# Mutating a nanobody against an excisionase-family protein

The target was an excisionase-family DNA binding domain-containing protein from Flavobacteriaceae.

Target sequence: MEEKDLIRACIKAQAIYDANNTCLSVAECAKWLGVHNDTVLRRLQDSKIKGTLIGRVWSIPKIQFLDKIMKDWK

Starting nanobody, numbered sequentially along the chain: QVQLVESGGGLVQSGDSLRLSCTASGRSISSLFMGWYRQAPGKRRELVADIDPDGDTTYADSVKGRFTISRDNTKDTVYLQMNSLKPEDTAVYYCNAFSQSTGEEYWGKGTQVTVSS

Backbone model:
């Protein structure tokens, strides 16, 4: 295993750890995914994006988008 | 990257059946949520039916019992069987694909369905 492969694995592990501790608002999720807020809201309403509605505010765990997190680190 | 192509639309009479097809290219649909939406003139685009990667389906109340969504992952194709069509089903029907793990969403160009009385 080459040193550069070990460094990449560590960076990927850090990204997963950070995502596991991060929840996004609708606006933050939309900006990060590159979509309109309404797309995020529609997918929350049909449960294809997982989230918790706390009062009037959505909390969206970032870790559910694992394949995007991995693509962003390539 | 992913392209969705709808087919099977047309002009039919009230009470007729149509089957819409949506074929994906660029990736497998096996991990995608697939769905059909429709938009009539002057109205917002609305969900008609969707099917998750495990085959679980959801339908709009207005089409329950008349429409059936299905998927064939070996052909990367999703179908909408529309029975007992009504004039109010007249719309452009759009195929939709969503990747839960990337947040990516894809739309087809749409196919016209017109139901005459």
């Amino acid at each position: 295993m080459e040193e550069k492969d070990l460094i990449r694995a560590c960076i990927k592990a850090q990204a997963i750890y950070d995502a596991n501790n991060t929840c996004l608002s609708v606006a933050e999720c939309a900006k990060w995914l590159g979509v309109h807020n309404d797309t995020v809201l529609r997918r929350l309403q049909d449960s294809k994006i997982k989230g918790t509605l706390i009062g009037r505010v959505w909390s969206i765990p970032k870790i559910q988008f694992l394949d995007k997190i991995m693509k962003d680190w390539k | 990257q992913v392209q969705l192509v709808e087919s099977g639309g047309g002009l039919v009479q009230s009470g007729d059946s149509l089957r819409l097809s949506c074929t994906a290219s660029g990736r497998s649909i096996s991990s995608l949520f697939m769905g059909w939406y429709r938009q009539a003139p002057g109205k917002r685009r609305e969900l008609v039916a969707d099917i998750d990667p495990d085959g679980d389906t959801t339908y709009a109340d207005s089409v329950k019992g008349r429409f059936t969504i299905s998927r064939d992952n070996t052909k990367d194709t999703v179908y909408l069987q529309m029975n007992s069509l009504k004039p109010e089903d007249t719309a452009v029907y759009y195929c939709n694909a969503f990747s839960q793990s990337t947040g990516e969403e894809y739309w087809g160009k749409g196919t016209q369905v017109t139901v005459s009385s």

All structures and binding outcomes here were computed, and none was measured.

## 1. F33E, G103W, E105Q

The first mutant changed the nanobody's F33 in CDR1 and its G103 and E105 in CDR3. Their contacts were unknown, because the starting design could not be placed reliably on the target. The mutant ranked worse and was equally hard to place, so the start remained the working design.

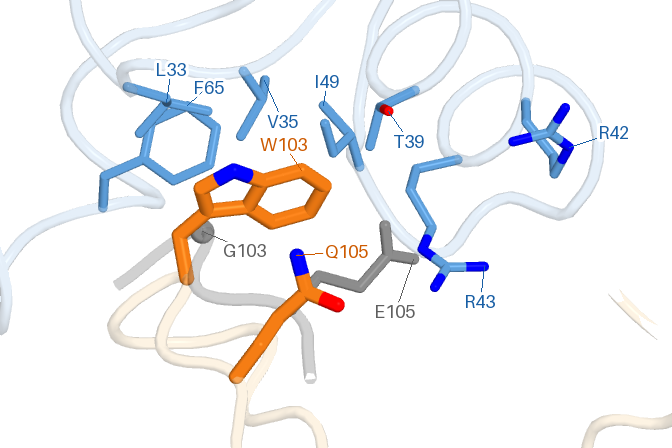
G103W and E105Q near target L33, R43 and F65, with old side chains gray, new ones orange and target residues blue. Only one of the repeated predictions is pictured each time, with dashes for its possible hydrogen bonds; some don't hold up in repeat predictions, and the text doesn't count them.

## 2. D52L, S101V, G103N

This mutant put aliphatic side chains at nanobody positions 52 (CDR2) and 101 (CDR3), and an amide at 103. The old residues had no established partners. It scored below the start, and its uncertain placement offered no explanation.

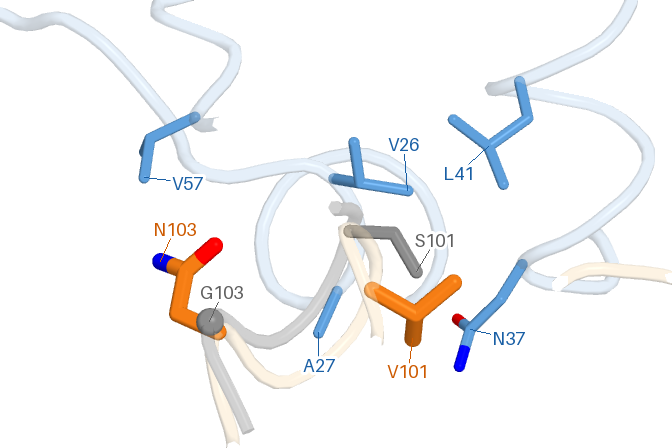
S101V and G103N near target V26, N37 and L41, with the old binder laid onto the new pose.

## 3. F98D, S101H, T102S

Three CDR3 residues without known contacts changed, one from aromatic to acidic. Computed binding went down. There was still no trustworthy interface to interpret, and the start was kept.

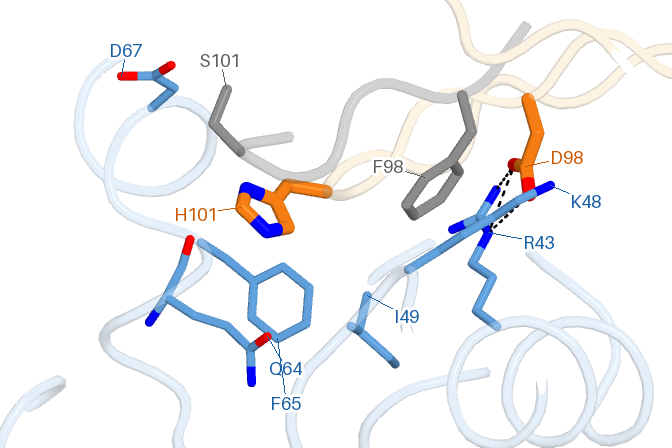
S101H and F98D near target R43, K48 and D67.

## 4. L32Y, F33L, T102L

The aromatic ring in CDR1 moved back one position, and a CDR3 threonine became leucine, again at sites with no defined contacts. The mutant ranked far better and became the working design.

An interface now emerged. The nanobody's L33 rested against target K48, its L102 lay against target D67, and its Y32 made no lasting contact. Charged residues have carbon stems that leucine can cover, which may have helped, but no single mutation could be credited.

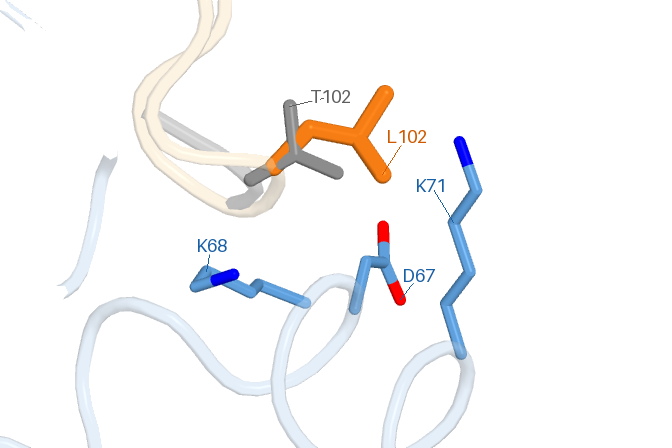
T102L near target D67, K68 and K71.

## 5. S28P, L33F, G103F

In the nanobody, S28 had no regular partner and L33 touched target K48, while G103 only grazed the target's L33, V35 and F65. The mutations were together predicted to stabilize the complex, and all were carried forward.

P28 stayed clear of the target, and the restored F33 still met K48. F103 nestled among target L33, V35, T39, V40, R43, I49 and F65, a largely hydrophobic patch formed by helix and loop residues. Nanobody D50 gained a salt bridge to target K48, while hydrogen bonds from nanobody Y37 and N96 to target R43, and from E105 to target T39, disappeared. Burying the new ring plausibly outweighed those losses, although G103F was not tested alone.

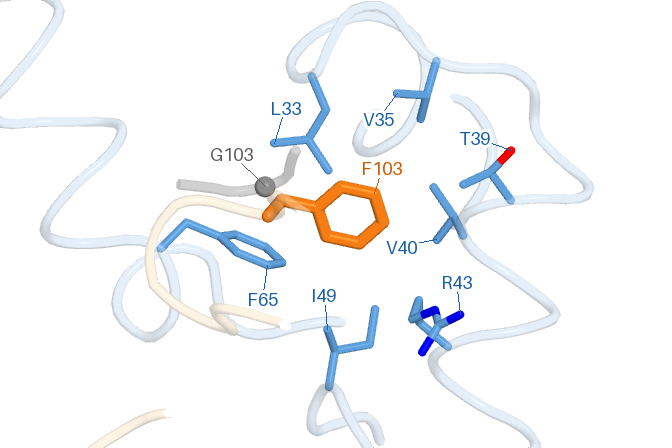
G103F among target L33, V35, T39, V40, R43, I49 and F65.

## 6. F33L, E104M, E105D

The nanobody's F33 leaned on target K48, while E104 and E105 formed salt bridges with target K71 and R43, respectively. Predicted affinity was far lower, and the model no longer placed the nanobody reliably. Removing one charge and shortening the other side chain may have broken both bridges, though the CDR1 change could also have contributed.

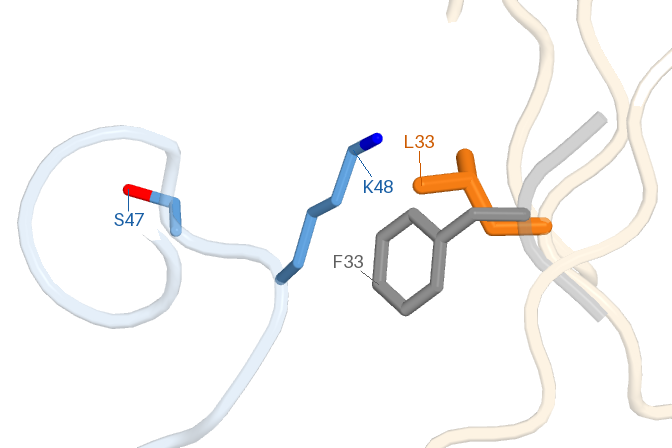
F33L near target S47 and K48.

## 7. F103V

Valine replaced the nanobody ring that sat in the target's hydrophobic patch. This mutant scored far below the working design and had no dependable binding mode. Hydrophobicity alone was evidently insufficient, probably because a short, branched side chain could not span the patch.

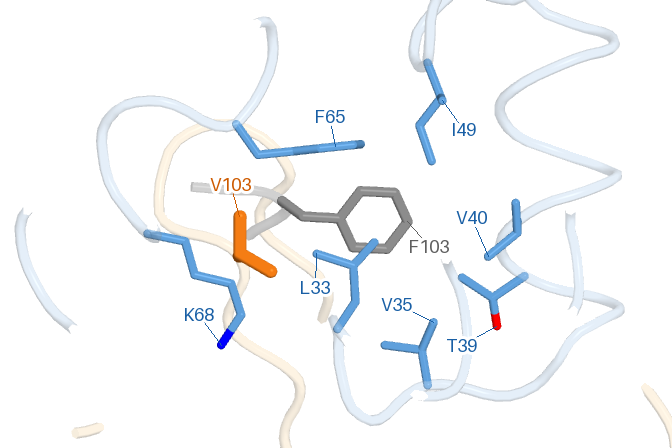
F103V near target L33, V35, I49 and F65.

## 8. S101Y, L102M, F103L

The nanobody's S101 made backbone hydrogen bonds with target D67 and K68, plus a further hydrogen bond to D67. Beside it, L102 touched D67 and F103 filled the patch. Computed binding dropped sharply, and the pose became uncertain. Tyrosine may have crowded the close backbone pairing, or leucine may have underfilled the patch.

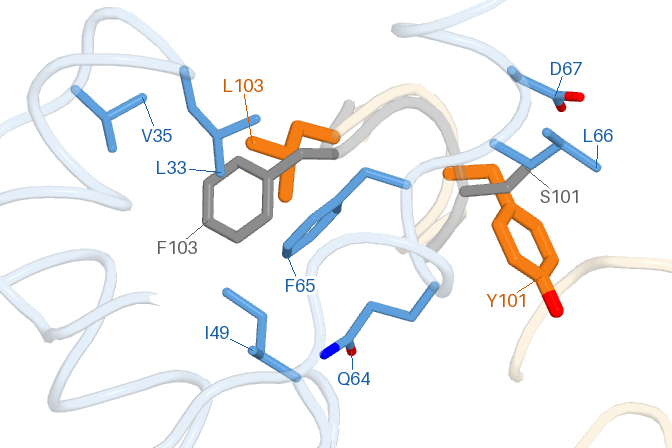
F103L and S101Y near target I49, F65 and D67.

## 9. F33Y, F98R, L102F

Nanobody F33 contacted target K48, F98 lay across target R43, K48 and I49, and L102 met target D67. The set was predicted to destabilize the complex severely, leaving no credible pose. An arginine facing two basic residues was one possible cause among the three mutations.

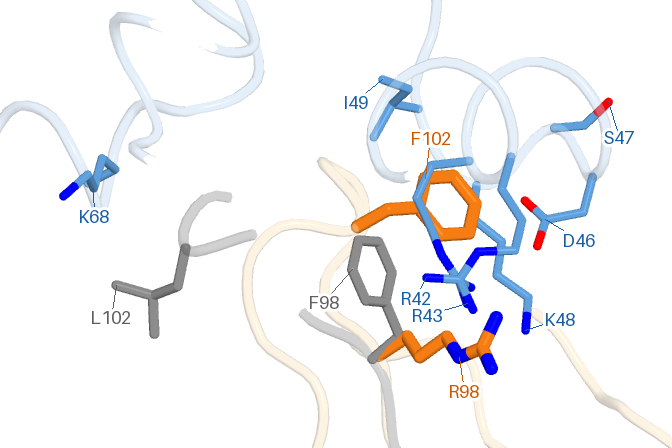
F98R and L102F near target R43, K48 and I49, with the mutant laid onto the earlier design's pose.

## 10. D50R

This mutation reversed the charge of the CDR2 aspartate that formed a salt bridge with target K48. Predicted affinity was higher, and the mutant became the working design.

R50 lay along K48 and hydrogen-bonded to the backbone of target D46. That brought like charges together, and the bridge between nanobody E105 and target R43 was lost too. Arginine's reach to the backbone probably compensated, an effect that charge matching alone would have missed.

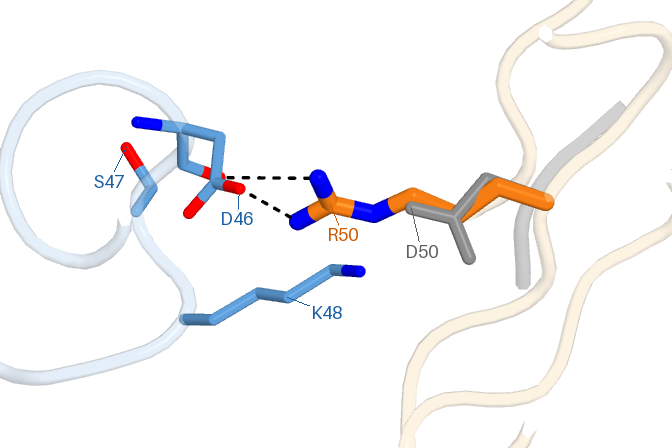
D50R near target D46, S47 and K48.

## 11. F33D, Q100F, F103I

Nanobody Q100 touched target I49 and hydrogen-bonded to target Q64, while F33 covered K48 and F103 occupied the patch. The mutant ranked far worse and could not be positioned with confidence. Losing two contacting rings and a hydrogen-bonding amide offered several possible causes.

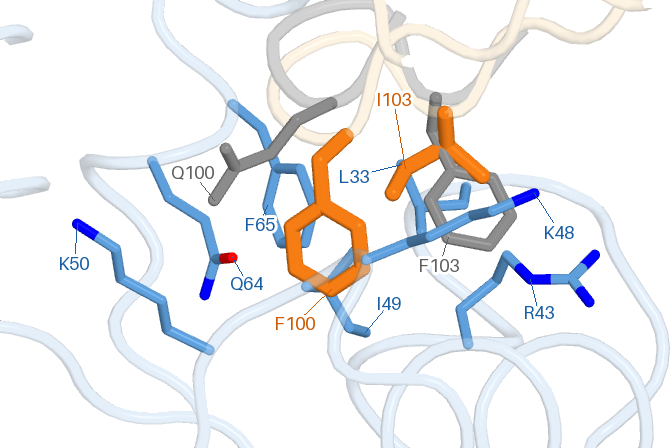
F103I and Q100F near target I49, Q64 and F65, with the mutant laid onto the earlier design's pose.

## 12. R50T

A small polar residue replaced the nanobody arginine that touched target K48 and bonded to the D46 backbone. Computed binding went down steeply. T50 made no persistent contact, suggesting that relief from charge repulsion was worth little without the length to reach the target.

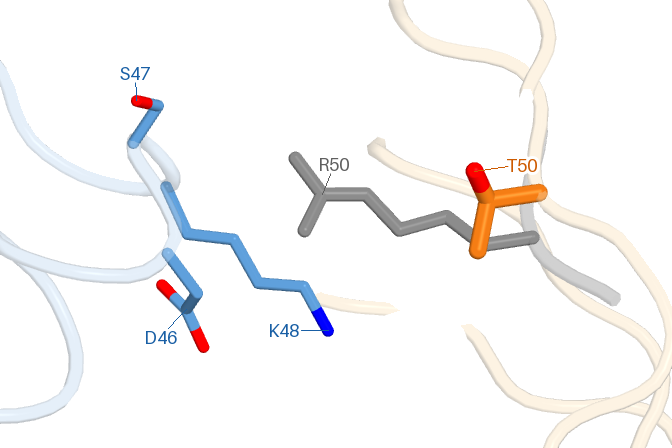
R50T near target D46, S47 and K48.

## 13. R50N, S101Y, F103E

These mutations altered the nanobody's contacts with the target's D46 backbone, its D67 and K68 backbone, and its hydrophobic patch, respectively. The mutant scored far below the working design, with no reliable pose. Burying a glutamate in the patch would likely be costly, but its share could not be separated.

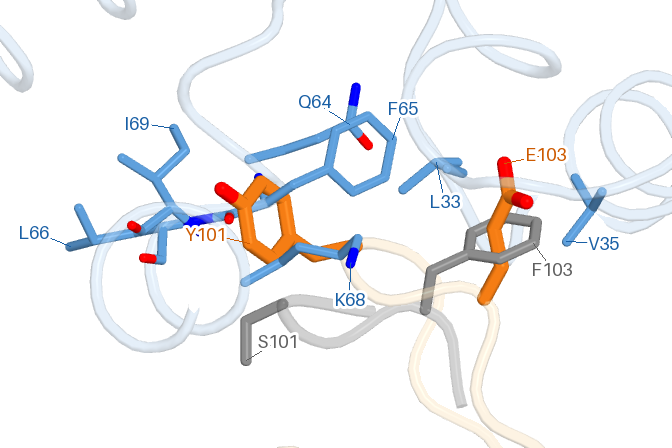
S101Y and F103E near target L33, F65 and K68, with the mutant laid onto the earlier design's pose.

## 14. F33W

The CDR1 ring resting on target K48 was enlarged. Predicted affinity was lower, so phenylalanine stayed. W33 touched the same lysine and found no new partner, and the contacts did not explain the decline.

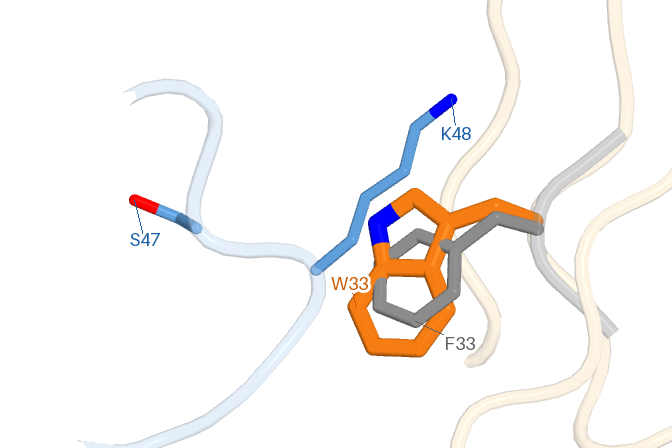
F33W near target S47 and K48.

## 15. R50D, L102T, F103Q

Nanobody positions 50 and 102, which contacted target D46 and K48 and target D67, respectively, reverted to their starting residues. The ring in the patch became an amide. The mutant ranked far worse.

D50 only brushed target K48, while T102 touched D67 and K68. Q103 kept contact with target L33, I49 and F65 and hydrogen-bonded to R43 and the K48 backbone, but missed V35, T39 and V40. Nanobody F98 and Q100 lost target I49, and S101 lost its backbone bond to D67. The new polar contacts apparently could not offset a looser fit overall.

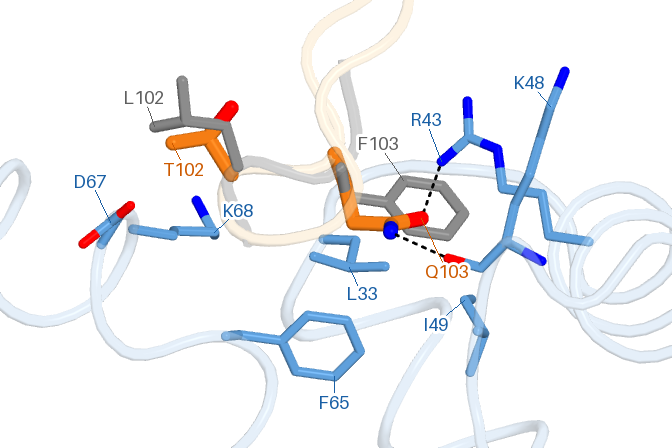
F103Q and L102T near target R43, K48, F65 and D67.

## 16. R50Y

Tyrosine replaced the nanobody arginine that spanned target K48 and the D46 backbone. This was predicted to destabilize the complex greatly. Y50 still lay against K48, and nanobody E105 regained its bridge to target R43, but the D46 hydrogen bond was gone. Together with R50T, this suggested that the backbone bond mattered more than bulk.

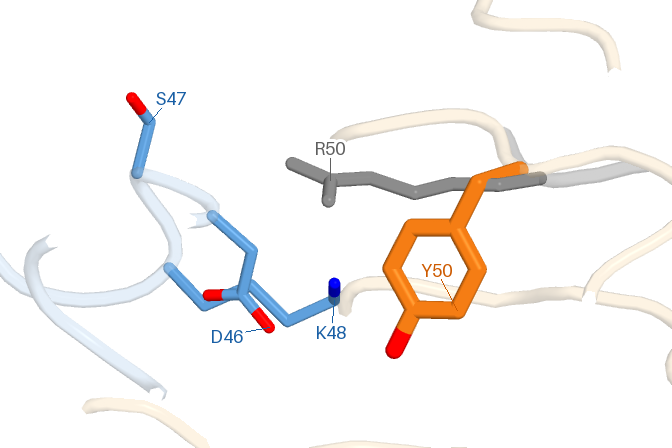
R50Y near target D46, S47 and K48.

## 17. F33D, F98A, L102W

Both nanobody phenylalanines touching target K48 were replaced, and the leucine against target D67 was enlarged. Computed binding fell a long way, and no convincing pose remained. Uncovering the target's K48 and I49 loop may have contributed, as may the bulk of tryptophan.

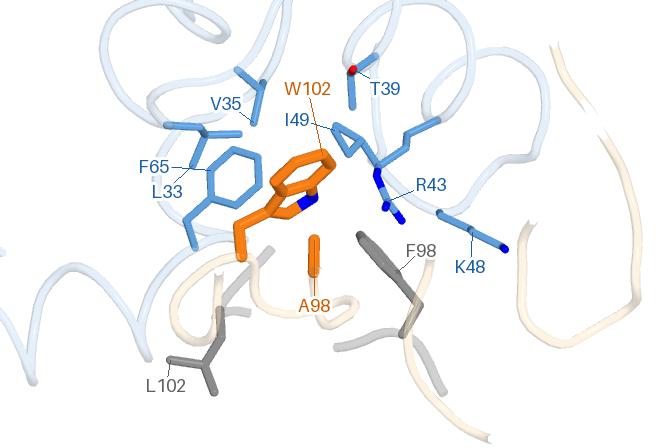
L102W and F98A near target R43, K48 and I49.

## 18. F103Y

A hydroxyl was added to the nanobody ring in the hydrophobic patch. The mutant scored far below the working design, and its placement became unreliable. The patch probably lacked either room or a hydrogen-bonding partner for the extra oxygen.

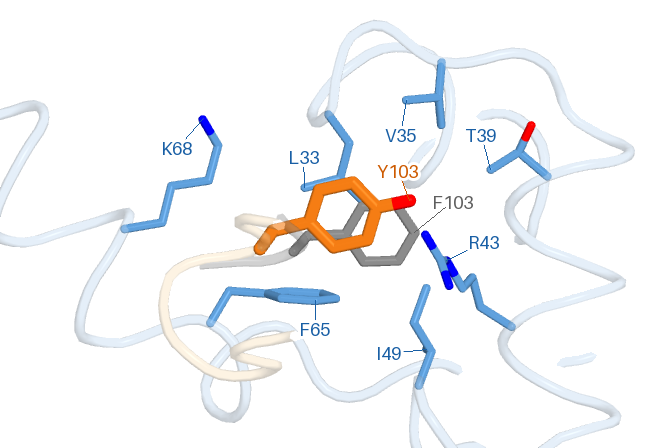
F103Y near target L33, V35, I49 and F65.

## 19. S101Q, L102R, F103L

Nanobody S101 and L102, both against target D67, became longer and more polar, while F103 in the patch became leucine. Predicted affinity was far lower, with no well-defined pose. Any attraction between arginine and D67 apparently failed to make up for the other changes.

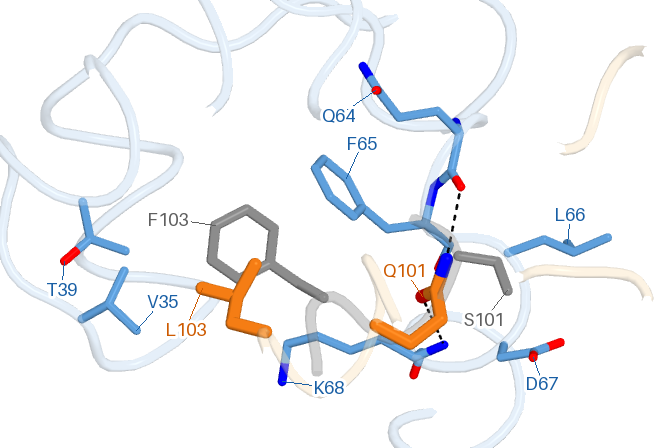
F103L and S101Q near target V35, F65 and D67.

## What this target wants from a binder

Mutant 10 was the best design overall. It carried S28P, L32Y, D50R, T102L and G103F, ranked far better than the start and had a confidently predicted interface.

Final sequence: QVQLVESGGGLVQSGDSLRLSCTASGRPISSYFMGWYRQAPGKRRELVARIDPDGDTTYADSVKGRFTISRDNTKDTVYLQMNSLKPEDTAVYYCNAFSQSLFEEYWGKGTQVTVSS

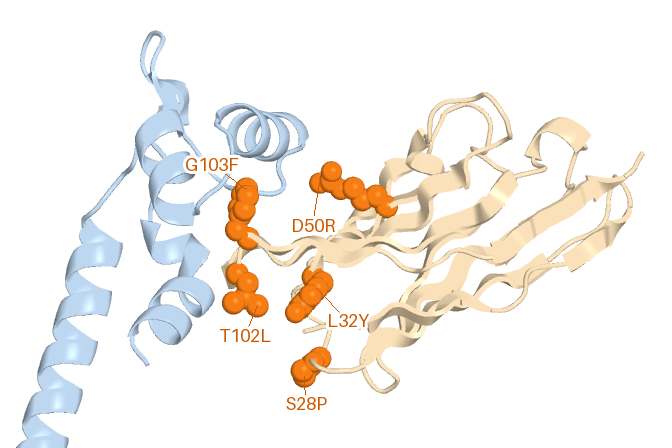
The final complex, with the target pale blue, the binder pale orange and side chains that differ from the start as orange spheres.

The predictions favored phenylalanine at nanobody position 103, filling the patch around target L33, V35, V40, I49 and F65. At position 50 they favored arginine, which reached the target's D46 backbone despite the nearby positive charge of K48. At position 33, phenylalanine against target K48 was preferred to tryptophan.

The rest of the modelled interface came from CDR3, at positions changed only in combination, so these preferences were less certain. F98 covered target R43, K48 and I49, and Q100 offered an amide to target Q64. The small S101 paired with the target backbone at D67 and K68, L102 supplied a nonpolar contact with D67, and the acidic E104 bridged to target K71.

The predictions argued against shrinking the side chain at 103 or making it polar, even by one hydroxyl, and against trading away the backbone hydrogen bond at 50. More tentatively, they disfavored enlarging S101 or removing the ring at 98.